# Nanobody variants against an RNA polymerase sigma-70 region 4 domain-containing protein

The target was an RNA polymerase sigma-70 region 4 domain-containing protein from Lachnospiraceae.

Target sequence: MGEQSFDVTKSLSAKQYLEQLEIIDVKIRQMEEELESLRSNVCSVGSVEYGREKVQTSRSNDPLGHAVTKYVALHDEIREGMNRFADIKHQVVKEIQSLNNVNHIQVLFKVYVQYKSLKAASNEMGMSYQYVRKIHQSALDAFKSMHPDMRYLT

Starting nanobody: EVQLVESGGGLVQAGGSLRLSCAASGFTFSKFAVYWYRQAPGKEREWVAAISTVGLTFYADSVKGRFTISRDNSKNTVYLQMNSLKPEDTAVYYCNVLRRSLFSPPENYWGQGTQVTVSS

All structures and all changes in binding were computed, not measured.

## CDR3 and CDR2 against the target helices

The first mutant combined R100Y, L102M and F103L in CDR3 and scored far below the starting design. Originally, the binder's Arg100 lay against target Ala73 and Glu77, Leu102 against target Lys27, Ile28 and Met31, and Phe103 among target Ile24, Gly81, Arg84, Ile88 and Thr154. The mutant could not be placed reliably, so its contacts were unknown.

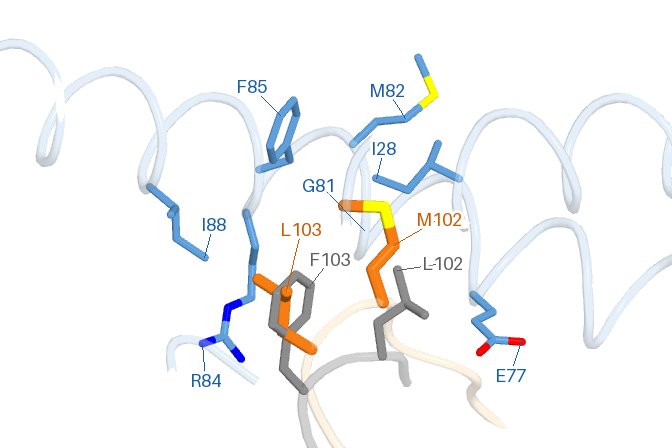
F103L and L102M are laid onto the earlier pose, with old side chains gray, new ones orange and target residues, including Ile28, Arg84 and Ile88, blue. In every panel, a dashed line is a polar contact in that particular model; the discussion ignores those that don't recur across predictions.

R99N with L102Y was predicted to bind much more weakly than the start. The binder's Arg99 had formed a salt bridge with target Glu80, whereas the shorter, neutral Asn99 found no lasting partner. Tyr102 kept target Lys27 and Met31 but exchanged Ile28 for Ile24. Either the lost charge pair or the shifted packing could have been responsible.

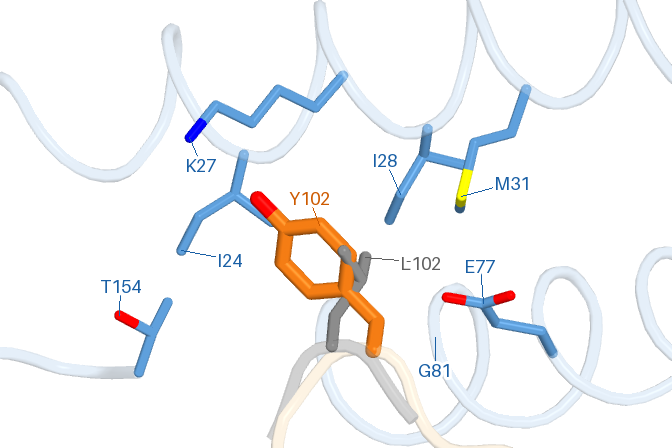
L102Y is shown with target Ile24, Lys27, Ile28 and Met31.

Pairing F58Y in CDR2 with L102I came out behind in the prediction. Tyr58 still met target Val68 and Val72 but lost the contact that Phe58 had made with Tyr71. Ile102 retained target Ile28 and Met31, gave up Lys27 and formed a backbone hydrogen bond to Glu77. That bond apparently did not make up for the reduced packing.

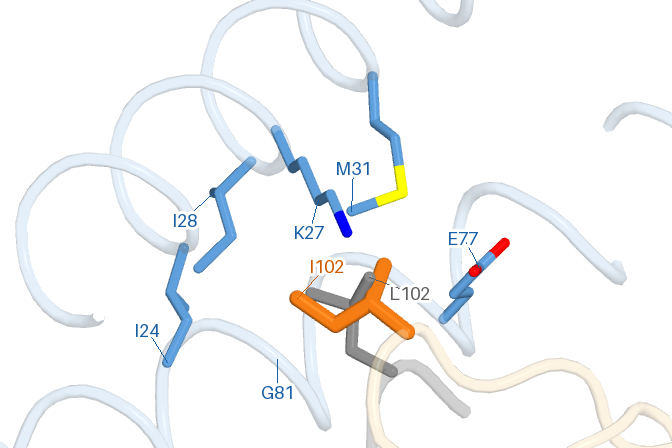
L102I is shown with target Lys27, Ile28, Met31 and Glu77.

The CDR3 changes R100Y, L102Y and F103N were together predicted to be highly damaging. No dependable binding arrangement emerged. A small, polar asparagine would plausibly be a poor substitute for the ring beside target Ile24 and Ile88, although its effect could not be separated from those of the tyrosines.

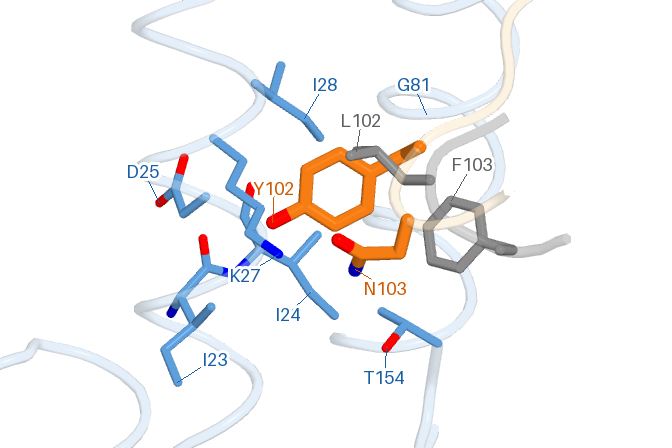
L102Y and F103N are laid onto the earlier pose near target Ile24, Lys27, Ile28 and Thr154.

A mutant carrying T53V in CDR2 and R99S and R100P in CDR3 scored far below the start. Its position on the target was uncertain. Valine lacks the hydroxyl with which the binder's Thr53 had hydrogen-bonded to target Asp76, and serine cannot form the salt bridge to target Glu80. Proline may also have constrained the loop unfavorably.

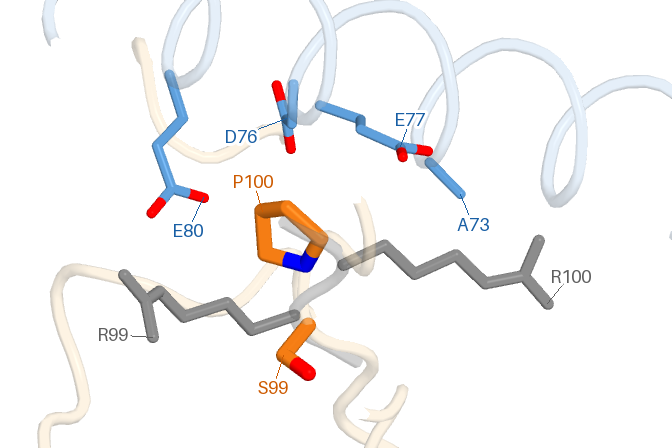
R100P and R99S appear with target Ala73, Asp76, Glu77 and Glu80.

V54I in CDR2, together with L102V, came out far behind in the prediction. Ile54 rested against target Arg79, as valine had. Val102 gained a backbone hydrogen bond to target Glu77 and kept Met31, but no longer reached Lys27 or Ile28, suggesting that leucine's length mattered on this helix.

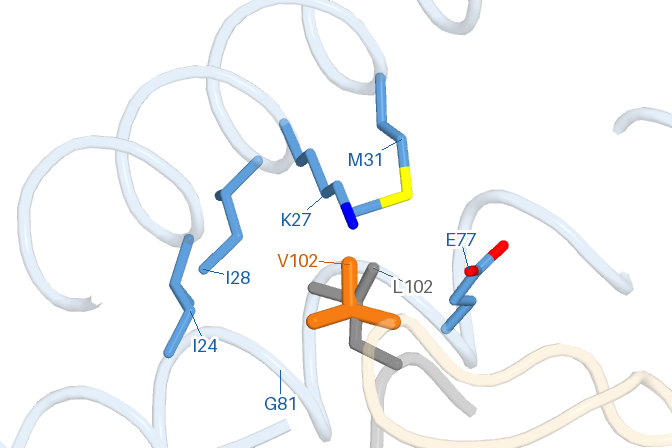
L102V appears with target Lys27, Ile28, Met31 and Glu77.

## The surface around target Val72 and Asp76

With A33S and V34S in CDR1, the nanobody was predicted to bind more tightly, and this mutant became the current lead. Like the alanine before it, Ser33 only grazed target Val72 and Asp76, and binder position 34 had no persistent target contact in either form. The contacts therefore did not explain the gain.

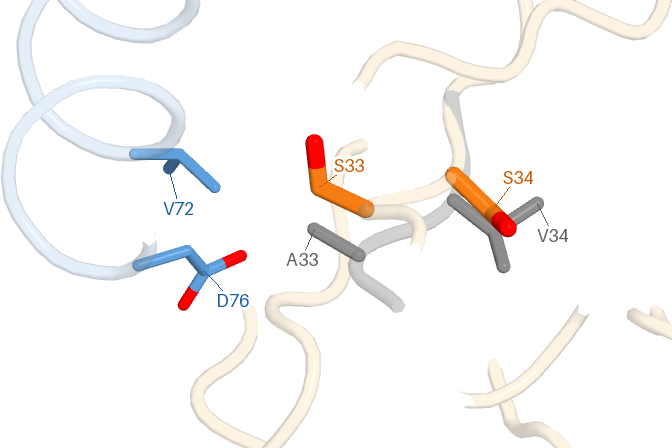
A33S and V34S are shown with target Val72 and Asp76.

Adding F58N and F103M gave a mutant that scored far below the current lead. In the lead, Phe58 covered target Val42, Val68, Tyr71 and Val72, while Phe103 met target Arg84, Ile88 and Thr154. The mutant had no reliable placement, perhaps because aromatic rings had been removed from two separate, largely nonpolar patches at once.

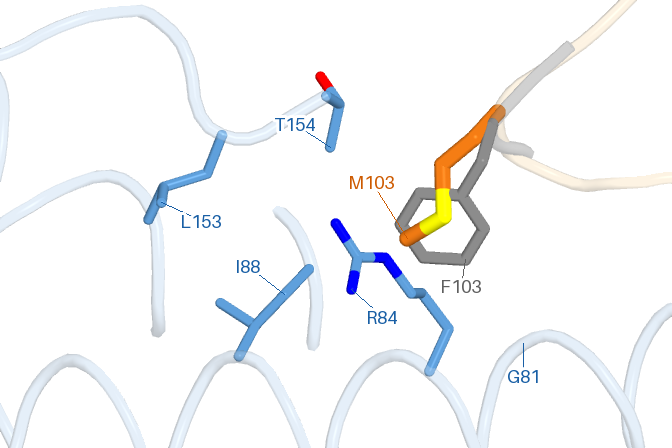
F103M is shown with target Arg84, Ile88 and Thr154.

T53R in CDR2 and S101R in CDR3 were jointly predicted to weaken binding greatly. The binder's Thr53 had hydrogen-bonded to target Asp76 through both backbone and side chain, and Ser101 to target Glu80. Although arginine complements these acids in charge, the modelled complex was uncertain. The long side chains may not have fitted where small hydroxyl-bearing ones did.

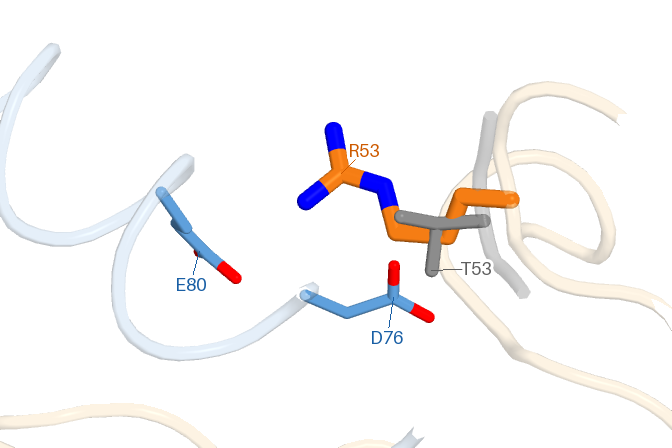
T53R appears with target Asp76 and Glu80.

The CDR2 pair A50F and F58D fell far behind the current lead in the prediction. The binder's Ala50 had only brushed target Val68, part of the hydrophobic patch under Phe58. The new contacts could not be established, but Phe50 may have crowded this area, and burying the charge of Asp58 there would probably be costly.

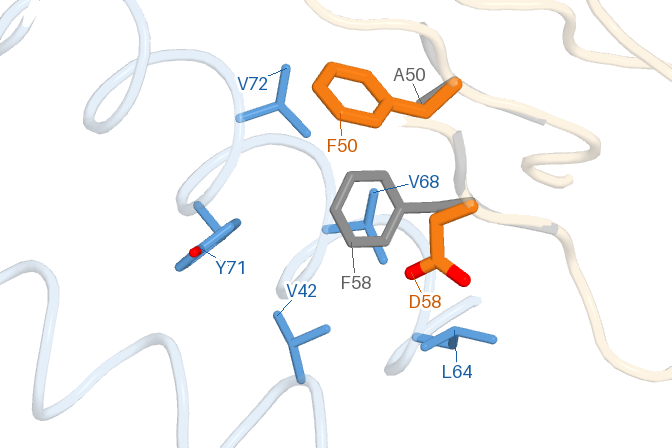
F58D and A50F are laid onto the earlier pose near target Val42, Val68, Tyr71 and Val72.

Combining S33K in CDR1 with L98T in CDR3 was predicted to be severely damaging. Ser33 had sat just within reach of target Val72 and Asp76, and Leu98 against target Ala73. Without a trustworthy model of the mutant complex, too little room for lysine and too little nonpolar surface on threonine remained only possible explanations.

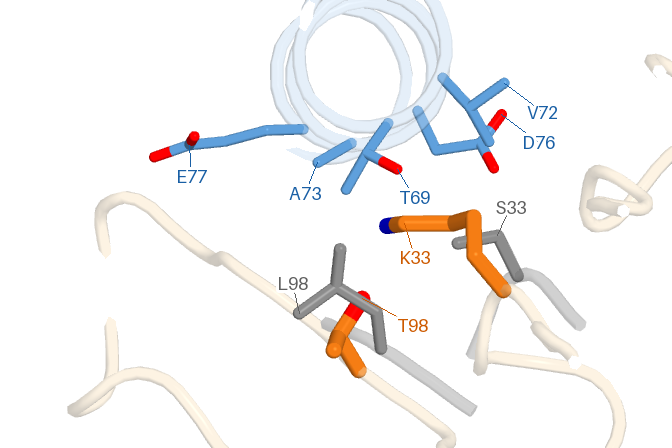
S33K and L98T are shown with target Val72, Ala73 and Asp76.

The mutant with Y35K in CDR1 and V54T and Y59V in CDR2 scored below the current lead. The ring of Tyr35 had covered target Thr69 and Val72, whereas Lys35 made only glancing contact with Thr69. Thr54 stayed against target Arg79, and Val59 remained marginal to target Leu64. The binder's Arg99 no longer sat near the similarly charged target Arg84, but the lost ring packing may have outweighed that relief.

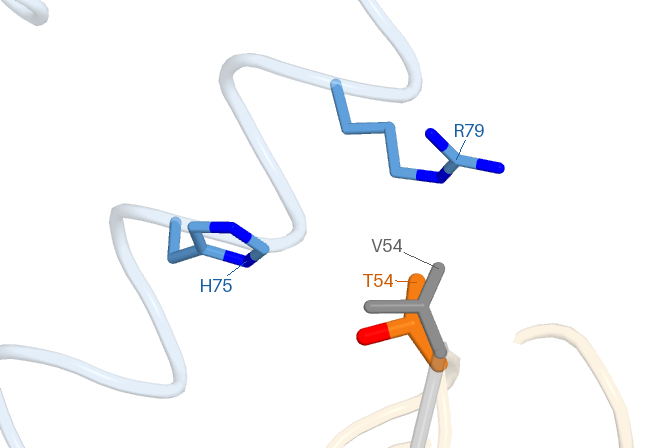
V54T is shown with target His75 and Arg79.

## From target Ala73 to the C terminus

V54N in CDR2 with L98F in CDR3 came out ahead in the prediction, and both changes were carried forward. The residues kept their target partners, Arg79 for Asn54 and Ala73 for Phe98. Elsewhere, framework Glu44 gained a hydrogen bond to target Asn61 and the binder's Leu56 met target His75. The binder's Tyr37 lost its hydrogen bond to target Thr69, and Arg100 left target Ala73. The benefit may have come from this wider resettling and could not be assigned to either change alone.

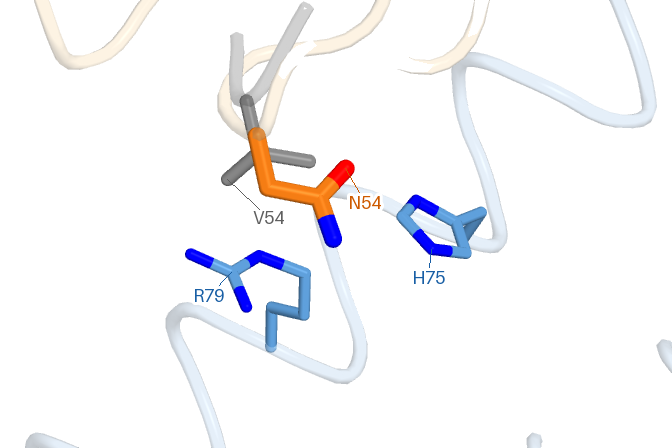
V54N appears with target His75 and Arg79.

R99F plus F103H was predicted to bind far more weakly than the current lead. Neither new residue held a contact, so the salt bridge to target Glu80 disappeared along with the ring packing against target Ile24, Gly81, Arg84 and Ile88. The binder's Glu44 and Ser101 also lost their hydrogen bonds, and Leu102 traded target Lys27 for Glu77, suggesting a disturbance beyond the changed sites.

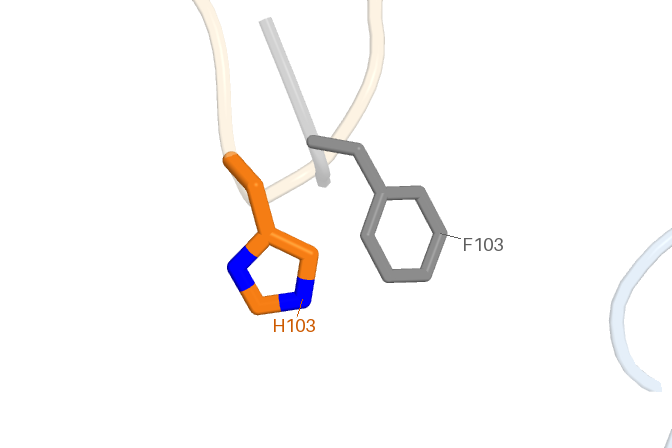
F103H is shown with the old binder laid onto the new pose and no target residue close enough to draw.

S52T in CDR2, with R99H and F103W in CDR3, scored above the current lead and replaced it. Thr52 settled against target Val72 and His75, which serine had only skimmed. His99 lay against target Glu80 and hydrogen-bonded to it, giving up the salt bridge but avoiding arginine's like-charge approach to target Arg84. Trp103 kept target Gly81, Arg84 and Ile88, exchanged Ile24 for Thr154 and hydrogen-bonded to the backbone of Leu153, which a phenylalanine ring cannot do. The binder's Ser33 gained a hydrogen bond to target Asp76, while Ser101 lost its bond to target Glu80. Any of the three changes could have contributed.

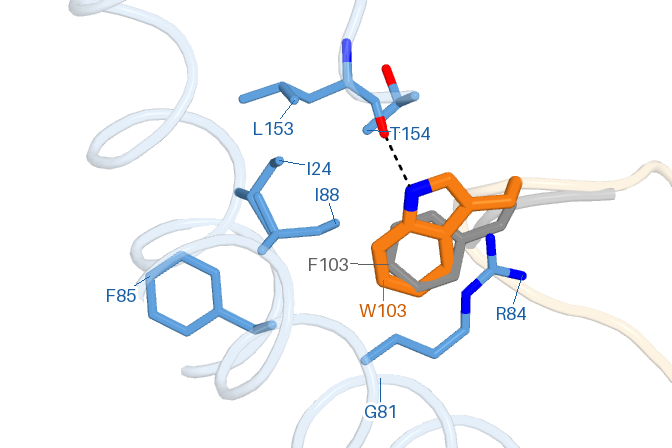
F103W is shown with target Gly81, Arg84, Ile88, Leu153 and Thr154.

S33Y, N54T and H99N, one in each CDR, were predicted to be very damaging in combination. In the lead, Ser33 and His99 hydrogen-bonded to target Asp76 and Glu80, respectively, and Asn54 lay against target Arg79. The mutant could not be positioned with confidence. Tyrosine may have been too bulky beside Asp76, and asparagine too short to reach Glu80.

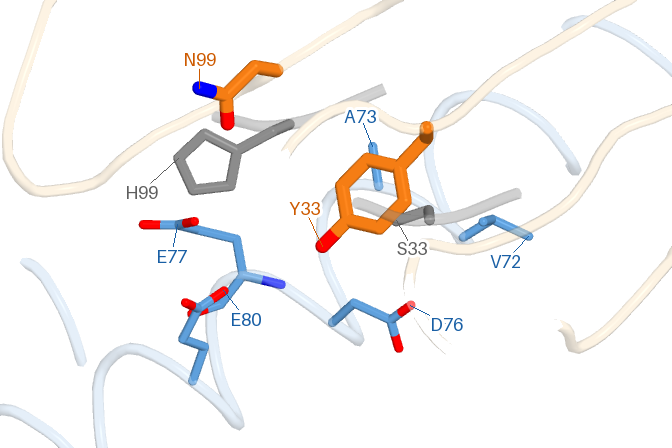
S33Y and H99N appear with target Val72, Asp76 and Glu80.

F98N with H99L in CDR3 scored far below the current lead. Asn98 lost the contact with target Ala73 and only grazed Asp76, while Leu99, whose side chain cannot hydrogen-bond, left target Glu80. The binder's Trp47, Thr52 and Thr53 also lost interactions with target Thr69, His75 and Asp76, respectively. New contacts from its Ser33 backbone, Arg100 and Leu102 apparently did not compensate.

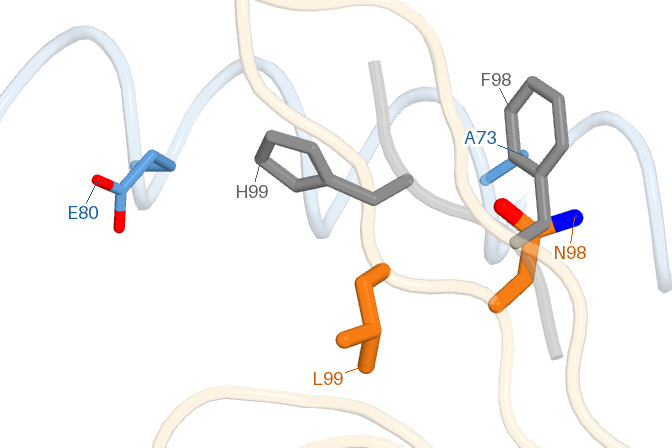
F98N and H99L are shown with target Ala73 and Glu80.

## The interface as a whole

The best design carried A33S, V34S, S52T, V54N, L98F, R99H and F103W. It was predicted to bind far more tightly than the start, and its interface was modelled with confidence.

Final nanobody: EVQLVESGGGLVQAGGSLRLSCAASGFTFSKFSSYWYRQAPGKEREWVAAITTNGLTFYADSVKGRFTISRDNSKNTVYLQMNSLKPEDTAVYYCNVFHRSLWSPPENYWGQGTQVTVSS

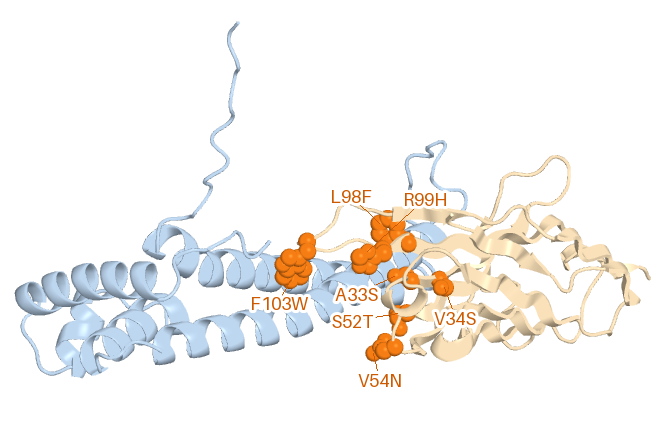
The final complex is shown with the target pale blue, the binder pale orange and side chains that differ from the start as orange spheres.

Because every mutant carried several changes, preferences at single positions remained inferences. The predictions favored aromatic cover of the target helix from Leu64 to Val72, supplied by the binder's Tyr35, Trp47 and Phe58. In CDR3, they favored a large hydrophobic residue at 98 against target Ala73 and leucine at 102 against target Lys27, Ile28 and Met31. Position 103 suited a large aromatic ring beside target Arg84 and Ile88, with tryptophan adding a hydrogen bond.

The target's acidic residues suited polar partners of fitting size: the binder's Ser33 and Thr53 for Asp76, Arg100 for Glu77, and histidine or arginine at 99 for Glu80. The predictions disfavored combinations that put bulky side chains at binder positions 33 or 53, removed the rings at 35 or 58, replaced Leu102, shrank residue 103, or left residue 99 unable to engage target Glu80.